A binder for this site on Cupin, a protein from Streptomyces, has to meet several kinds of chemistry at once. Proline-rich loops and short stretches of strand present nonpolar side chains, exposed backbone groups and charges of both signs. Burying the nonpolar surface releases water, but any polar group buried with it needs a new partner. The binder here is an antibody Fv, made of a VH and a VL domain. Every structure and outcome described below is a computational prediction, not a measurement.

Target sequence: MFRLLRSTGTPSSPTGSRELCAWRGEIPAGTRAPAHTVNREEIFHLLSGELLITLEGTTHRVTAGDTVIINPGATLAVENPATEVAVSWVTTSRGLEATLADGTRVVPPWAN

Starting design: VH: EVTLKESGPALVKPTQTLTLTCTFSGFDMKKEPFEAGWIRQPPGKALEWLANIDHNDKKDYNPSLKNRLTISKDTSKNQVVLTMTNMDPVDTATYYCARIKLLGFDVWGQGTMVTVSS VL: DIQMTQSPSSLSASVGDRVTITCLASEDVQFLLAWYQQKPGKAPKLLIYAINNLGSGVPSRFSGSGSGTDYTLTISSLQPEDFATYYCQQSITRSWTFGGGTKVEIK

The predicted pose of the binder on its target:
């Protein structure tokens, strides 16, 4: 069962989902986010634009229509070296937390 | 405890090149990874980011100023250095260096006021 | 560049008031949003990092929230030492940017 997710520039968990979270991510041109690990499996589907995704030290060029599976505990870094925003759909299980290289823990409210 | 201190001239003339030095204390750049940046603030105005450098010599510059800025490090002296060319009176500001921990500037120097005037 | 628009640019408040400051990004900055406090004549101090994590020694009356492009700093009960200018800052792109600042003054 799918619910309409509003695209207002603010990510949120779908209303009525109990086990999974999904959101539309807009990744700005020039993004160089820090490397991190996540405690949940993520499925990342690129809708438009392009990204460089480094997963466990290997860098992949990801373009529209590509799907990336990120296993729990894998090290992930995301760059958008292009001049346009990259748009993605992300799915994970509820309870997602990211851990940065210095041990900083980030708990996104849209995935909890 | 990590502390940072800016040093450099308080007064420069228009067209001159400004060189500012940020000295780390309580930290050894030869032994530990680090990232640092420079921020300025004209009197009564907002903060403006200038440049960042990390221990691998990865550098990022404010794109509106990148033709005038050079950031470098001297790990033997525990220092980060900013050079800004072709100074103009509008560049009069307090210049801060700050340490970067993954998500922000967590330790700041006290700042140094630089006046650009003939 | 990602533009960071703070509002209001200034406000007057009394001790004990609840104060809310907003920061609007021109693009999604995700969780890479920090807040700084700056008192006159002093360097800025990291107040909140990664949306809602308190910096070292920061009192619990400070809190952050938001997602995507919309972020908020809240002071639940304003104290005399909280009269300062507050800045937001994004670090998601290679070109870091600060908001224009919000000055909080005594009413």
């Amino acid at each position: 069962m799918f619910r309409l997710l509003r695209s207002t520039g603010t990510p949120s968990s779908p209303t009525g989902s109990r086990e999974l979270c999904a959101w539309r991510g807009e990744i700005p041109a020039g993004t160089r986010a820090p490397a991190h690990t996540v405690n949940r499996e993520e499925i990342f589907h690129l809708l438009s634009g392009e990204l460089l995704i480094t997963l466990e030290g290997t860098t992949h060029r990801v373009t529209a229509g590509d799907t990336v599976i990120i296993n729990p505990g894998a090290t992930l870094a995301v760059e958008n070296p292009a001049t346009e925003v990259a748009v993605s759909w992300v799915t994970t299980s509820r309870g997602l937390e990211a851990t940065l290289a210095d041990g900083t823990r980030v708990v996104p409210p849209w995935a909890n | 405890e990590v502390t940072l201190k800016e040093s450099g001239p308080a007064l420069v003339k228009p067209t001159q090149t400004l060189t500012l030095t940020c000295t780390f204390s309580g930290f050894d750049m030869k032994k530990e990874p680090f990232e640092a940046g420079w921020i300025r603030q004209p009197p009564g105005k907002a903060l403006e980011w200038l440049a960042n450098i990390d221990h691998n010599d990865k550098k990022d510059y404010n794109p509106s100023l990148k033709n005038r800025l050079t950031i470098s490090k001297d790990t033997s002296k525990n220092q980060v250095v900013l050079t800004m060319t072709n100074m103009d009176p509008v560049d009069t500001a307090t210049y801060y260096c700050a340490r970067i921990k993954l998500l922000g500037f967590d330790v700041w120097g006290q700042g140094t006021m630089v006046t650009v005037s003939s | 560049d990602i533009q960071m628009t703070q509002s209001p640019s200034s406000l007057s408040a009394s001790v004990g008031d609840r104060v809310t400051i907003t920061c609007l990004a021109s693009e999604d900055v995700q969780f890479l949003l920090a807040w700084y406090q700056q008192k006159p004549g002093k360097a800025p101090k990291l107040l909140i990092y990664a949306i809602n994590n308190l910096g070292s020694g920061v009192p619990s009356r400070f809190s952050g929230s938001g997602s995507g492009t919309d972020y908020t700093l809240t002071i639940s009960s304003l104290q005399p030492e909280d009269f300062a200018t507050y800045y937001c800052q994004q670090s998601i792109t290679r070109s870091w940017t600060f908001g224009g600042g919000t000055k909080v003054e005594i009413k």

Binder residues carry the prefix VH or VL, and residues without one belong to the target. Numbering is sequential along each chain and follows no antibody convention. Each design is made from, and compared with, the current lead, which at first is the starting design.

The first design combines VH D60→W, VH L103→S and VL R94→D. VH D60 forms a salt bridge with R32, and VH L103 rests against P34 and L100. VL R94 makes a backbone hydrogen bond with G30 and a salt bridge with E79, while lying against the similarly charged R32. The combination is strongly disfavored by the calculation. No reliable binding arrangement emerges. Removing ion pairs and a nonpolar contact could explain this, but the three effects cannot be separated.

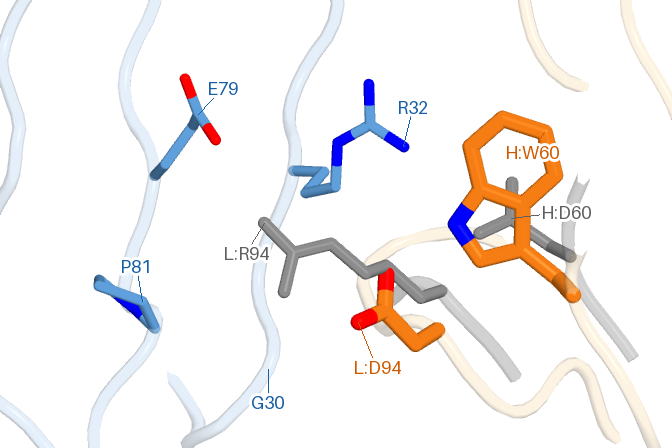
VL R94→D and VH D60→W near G30, R32, E79 and P81, with old side chains in gray, new ones in orange and target residues in blue. Here and below, any dashes link polar atoms that lie close in one sampled model; the text follows the consensus of the predictions, so the two can differ.

VL I92→M alters a CDR-L3 residue that touches P28 and T31 and hydrogen-bonds to R32, backbone to backbone. It is predicted to diminish binding greatly, and the Fv can no longer be placed with confidence. Methionine is also nonpolar, but it is longer, unbranched and more flexible, so shape probably matters here.

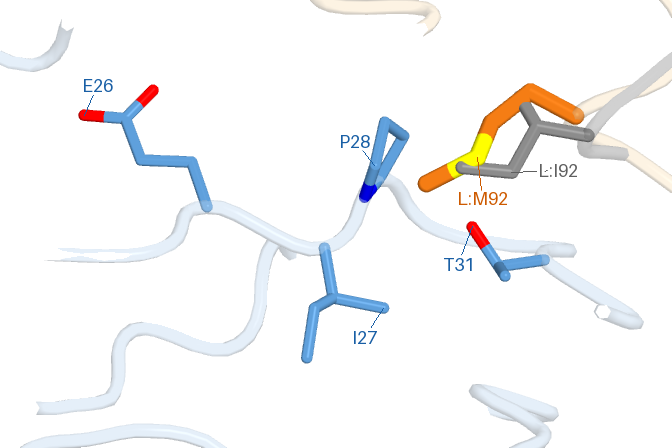
VL I92→M beside E26, I27, P28 and T31.

In CDR-L1, VL F31→G removes a ring that leans on V106. The substitution is predicted to be very damaging, leaving no well-defined complex. Glycine has no side chain to cover the valine, and it may also loosen the loop.

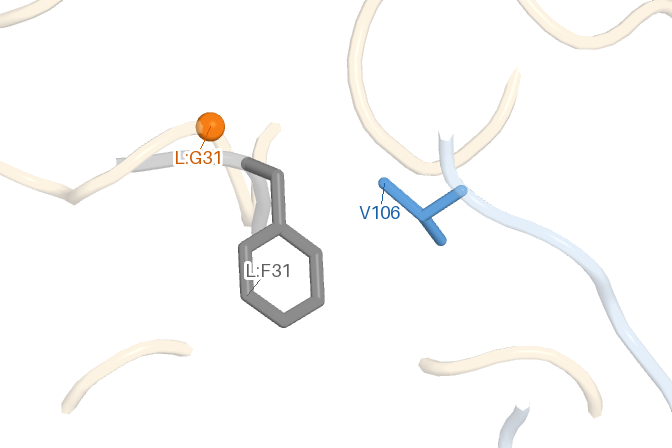
VL F31→G near V106, with the variant superimposed on the earlier design's pose.

VL R94→T replaces the CDR-L3 arginine that bonds to G30, pairs with E79 and lies against R32. This design is expected to enhance affinity and becomes the current lead. Threonine keeps the backbone bond and the contact with R32, while the E79 salt bridge disappears, as does a contact between VL L32 and A33. Relief of the repulsion between two arginines probably outweighs those losses.

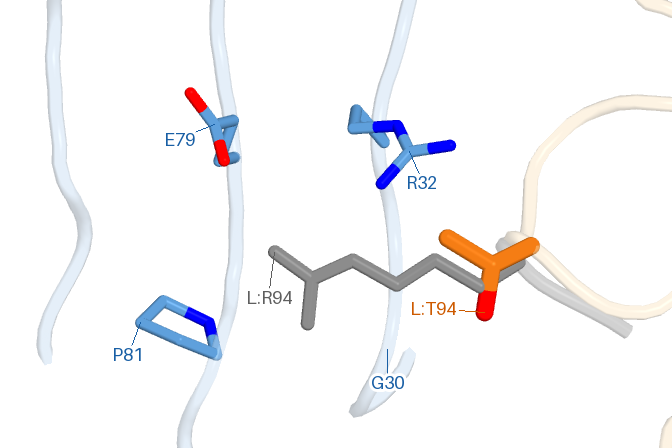
VL R94→T with G30, R32, E79 and P81.

VL E27→V changes a CDR-L1 glutamate that sits against P28. The design is disfavored by the calculation. Valine still reaches P28, but contacts are lost between VL I2 and P28, VL D28 and E26, and VL I51 and W110. The substitution may therefore shift how VL sits on the target.

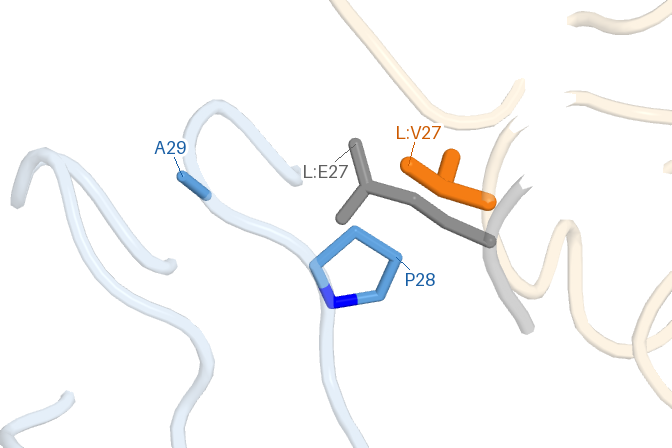
VL E27→V next to P28 and A29.

The next design pairs VH K58→L with VL L32→Y. The lysine, in CDR-H2, touches R32 and brings a positive charge close to it, and the leucine, in CDR-L1, touches P34. Together the substitutions are predicted to boost binding, and both pass into the current lead. VH L58 contacts R32 without a competing charge, VL Y32 covers A33 as well as P34, and VL S67 gains a hydrogen bond to the P11 backbone. Reduced repulsion and broader packing are both plausible causes, and neither is tested alone.

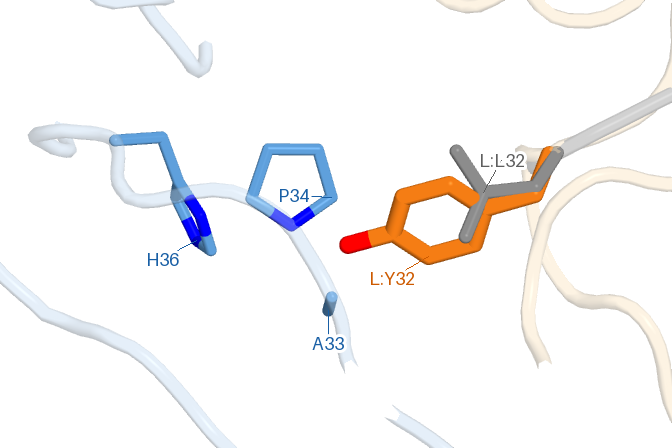
VL L32→Y with A33, P34 and H36.

VH D60→S exchanges the CDR-H2 aspartate that pairs with R32 for a small neutral residue. It is expected to reduce affinity. Serine only grazes the arginine and cannot balance its charge, which suggests that the salt bridge makes a useful contribution.

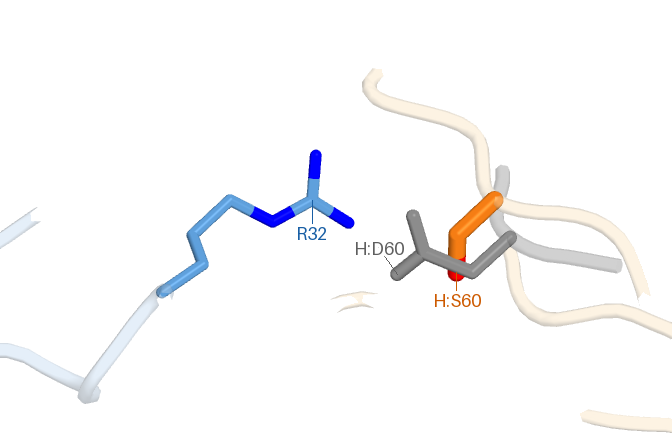
VH D60→S beside R32.

VL E27→Y puts an aromatic ring in place of the glutamate at P28. It is predicted to be severely damaging. Tyrosine still touches the proline, so the contacts do not explain the result. Aromatic rings often stack well on proline, but that tendency is a poor guide here.

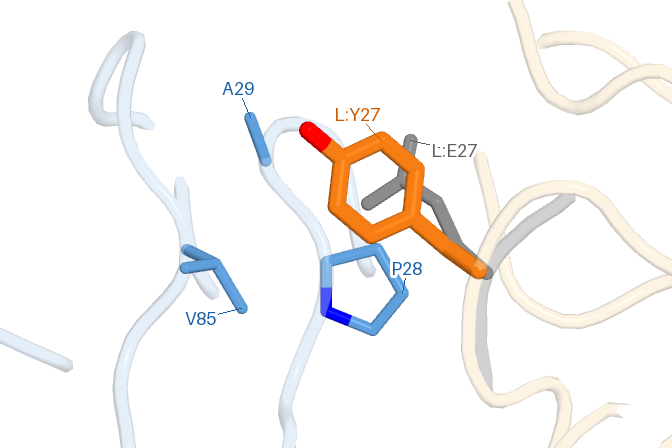
VL E27→Y near P28, A29 and V85.

VH L58→E and VL I92→Y together alter the leucine beside R32 and the isoleucine that meets P28, T31 and the R32 backbone. A large reduction in affinity is expected, and the modelled complex has no dependable geometry. Glutamate might seem a natural partner for R32, while the earlier methionine result casts suspicion on bulky VL Y92. This design cannot establish which is responsible.

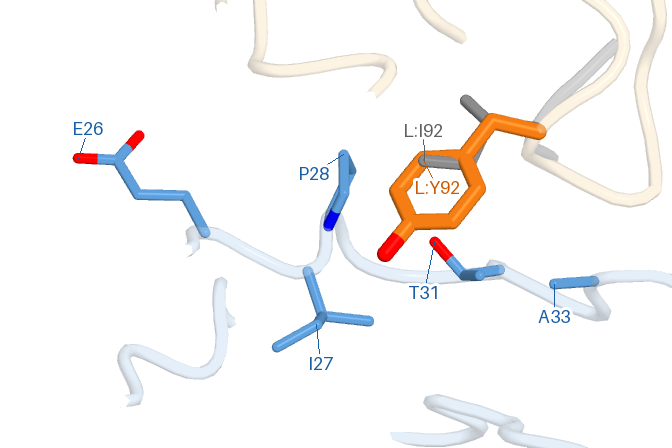
VL I92→Y among E26, I27, P28, T31 and A33.

VH L102→S lies in CDR-H3. In the current lead, this leucine touches T104 and makes a hydrogen bond through its backbone to the target's D102. The substitution is predicted to be advantageous and is carried forward. Serine retains both interactions and adds a hydrogen bond to T104. Elsewhere, VL F31 gains contact with P108 and VL S67 loses its bond to P11. A small hydroxyl side chain probably suits this polar patch better than a hydrocarbon does.

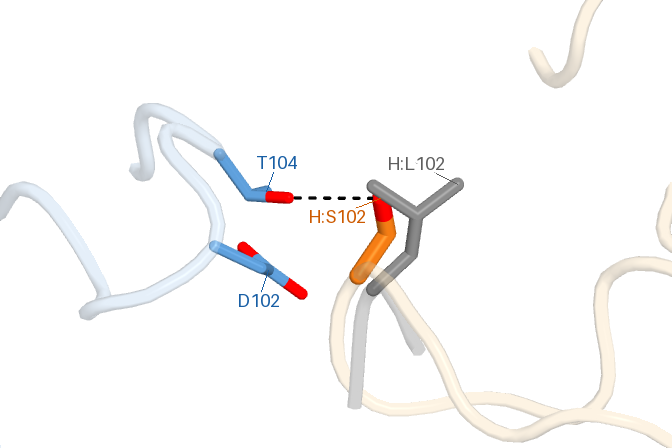
VH L102→S with the target's D102 and T104.

At the neighboring position, VH L103→M replaces a leucine that nestles against P34 and L100. This is predicted to diminish binding. Methionine reaches the same residues, and the bond from VL S67 to P11 returns, so the contacts give no clear reason. Ordering a more flexible side chain may carry a cost.

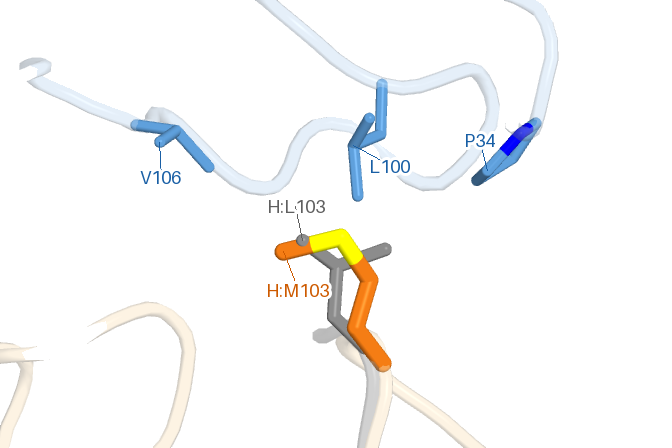
VH L103→M near P34, L100 and V106.

VH D60→W, now made alone, replaces the salt-bridge partner of R32. It is heavily disfavored by the calculation, which yields no trustworthy placement of the Fv. Serine and tryptophan both remove the charge, so the larger penalty here probably reflects added bulk. This substitution could account for much of the first design's result, although the surrounding sequence now differs.

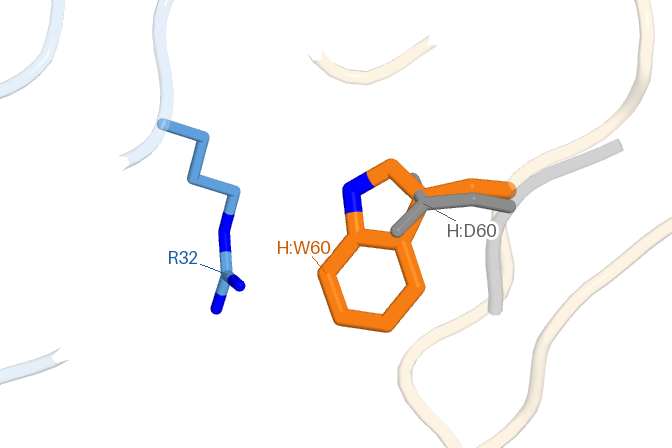
VH D60→W beside R32.

VH L58→Y enlarges the leucine that lies along R32. The design is expected to reduce affinity. Despite its size, tyrosine makes only marginal contact with the arginine, perhaps because its rigid ring cannot occupy the space that leucine uses.

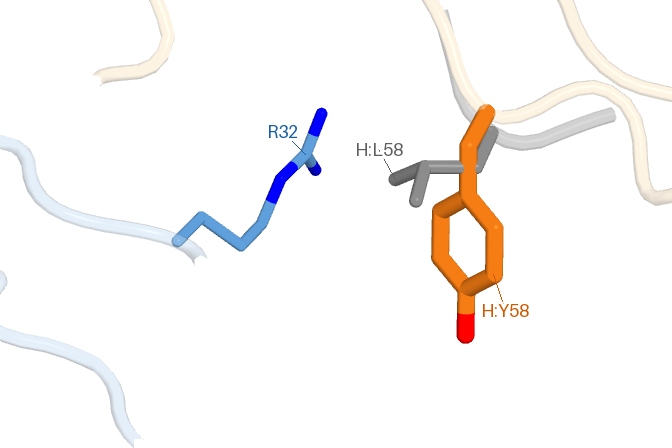
VH L58→Y beside R32.

Another design combines VH E35→K, VL F31→I and VL N52→S. VH E35, in CDR-H1, has no persistent target contact. VL F31 now touches V106, P108 and W110, and VL N52, in CDR-L2, just brushes V107 and P109. The set is favored by the calculation, and all three enter the current lead. VL I31 keeps the partners of the phenylalanine, while neither VH K35 nor VL S52 engages the target consistently. Isoleucine may fit the nonpolar patch better, but indirect effects of the other substitutions are also possible.

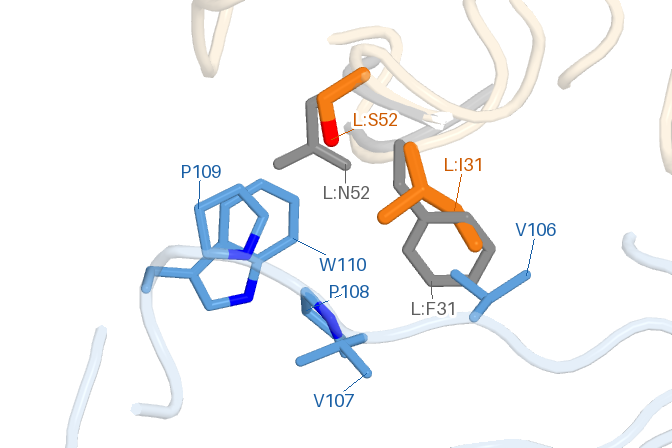
VL F31→I and VL N52→S along V106, V107, P108, P109 and W110.

VL E27→L and VL A50→V change the glutamate at P28 and a CDR-L2 alanine that touches V106. The pair is predicted to diminish binding sharply. Both new residues keep those contacts, leaving the cause unclear. Valine may crowd a space suited to alanine, although the other VL E27 variants suggest that losing the glutamate could be enough.

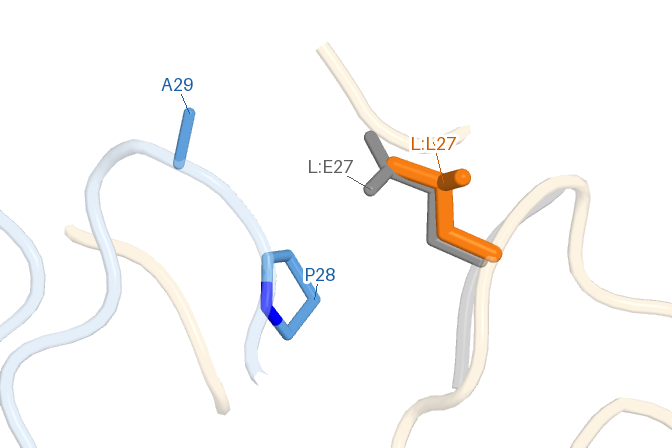
VL E27→L next to P28 and A29.

VL Q30→K replaces a CDR-L1 glutamine that hydrogen-bonds to the backbone of E26. It is predicted to be highly damaging, and no convincing bound structure results. Lysine might appear attractive near a glutamate, but the existing bond is to the main chain, and lysine probably cannot reproduce the geometry of the glutamine amide.

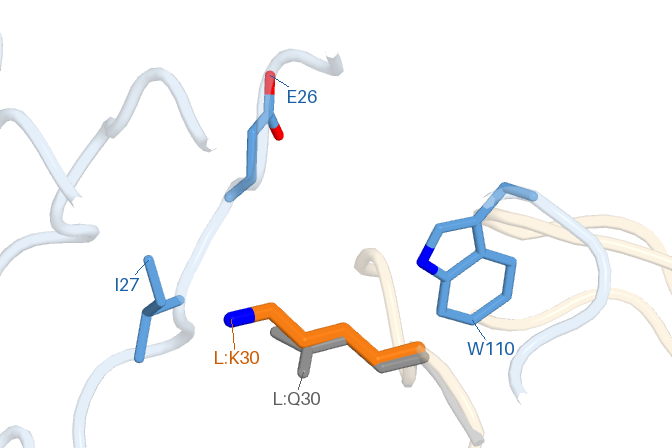
VL Q30→K near E26, I27 and W110, with the variant superimposed on the earlier design's pose.

VL I31→V trims one carbon from the side chain that meets V106, P108 and W110. It is expected to enhance affinity and is retained. Valine touches the same residues, so the contacts alone do not explain the gain. Taken with the glycine result, it suggests that this patch needs a nonpolar side chain but accommodates a compact one most easily.

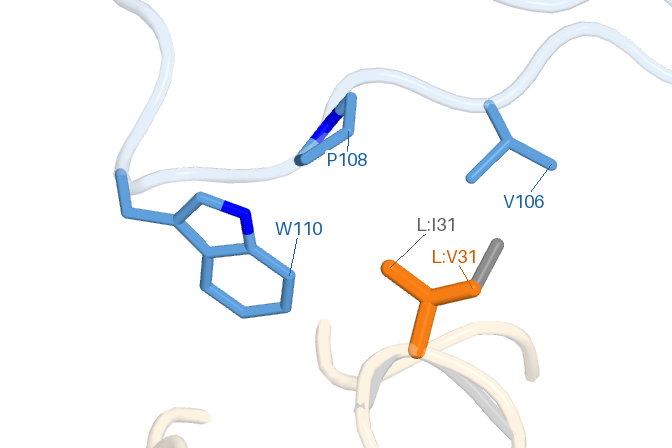
VL I31→V against V106, P108 and W110.

This design is the best of the series and is strongly favored by the calculation over the start. It carries VH E35→K, VH K58→L, VH L102→S, VL F31→V, VL L32→Y, VL N52→S and VL R94→T.

Final design: VH: EVTLKESGPALVKPTQTLTLTCTFSGFDMKKEPFKAGWIRQPPGKALEWLANIDHNDLKDYNPSLKNRLTISKDTSKNQVVLTMTNMDPVDTATYYCARIKSLGFDVWGQGTMVTVSS VL: DIQMTQSPSSLSASVGDRVTITCLASEDVQVYLAWYQQKPGKAPKLLIYAISNLGSGVPSRFSGSGSGTDYTLTISSLQPEDFATYYCQQSITTSWTFGGGTKVEIK

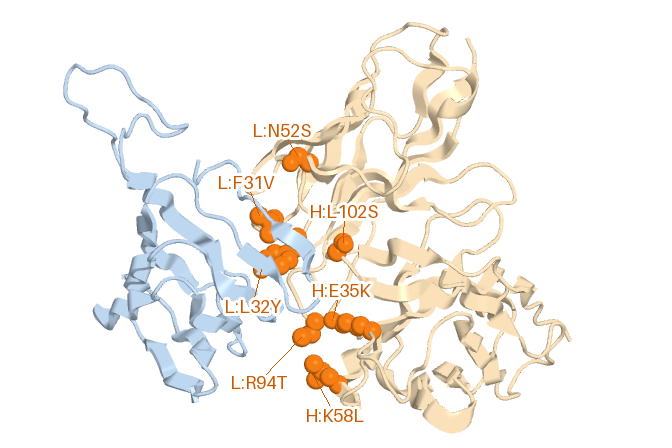
The whole final complex, with the target in pale blue, the binder in pale orange and side chains that differ from the start as orange spheres.

Around R32, the predictions favor a salt bridge from VH D60, with neutral, moderately sized neighbors such as VH L58 and VL T94. VL I92 and VL T94 hold the same target loop through backbone hydrogen bonds. On the nonpolar surfaces, the preferred design places compact VL V31 against V106, P108 and W110, VH L103 against P34 and L100, and VL Y32 over A33 and P34, though the tyrosine's separate contribution is unknown. Polar residues are favored at VH S102, which bonds to D102 and T104, at VL Q30, which bonds to the E26 backbone, and, for less obvious reasons, at VL E27.

The predictions argue against positive charge beside R32, large rings at VH positions 58 and 60, glycine at VL position 31, lysine at VL position 30, and nonpolar or aromatic replacements for VL E27. They also disfavor methionine in place of the branched VL I92 and VH L103, where matching the target's shape appears to matter as well as matching its polarity.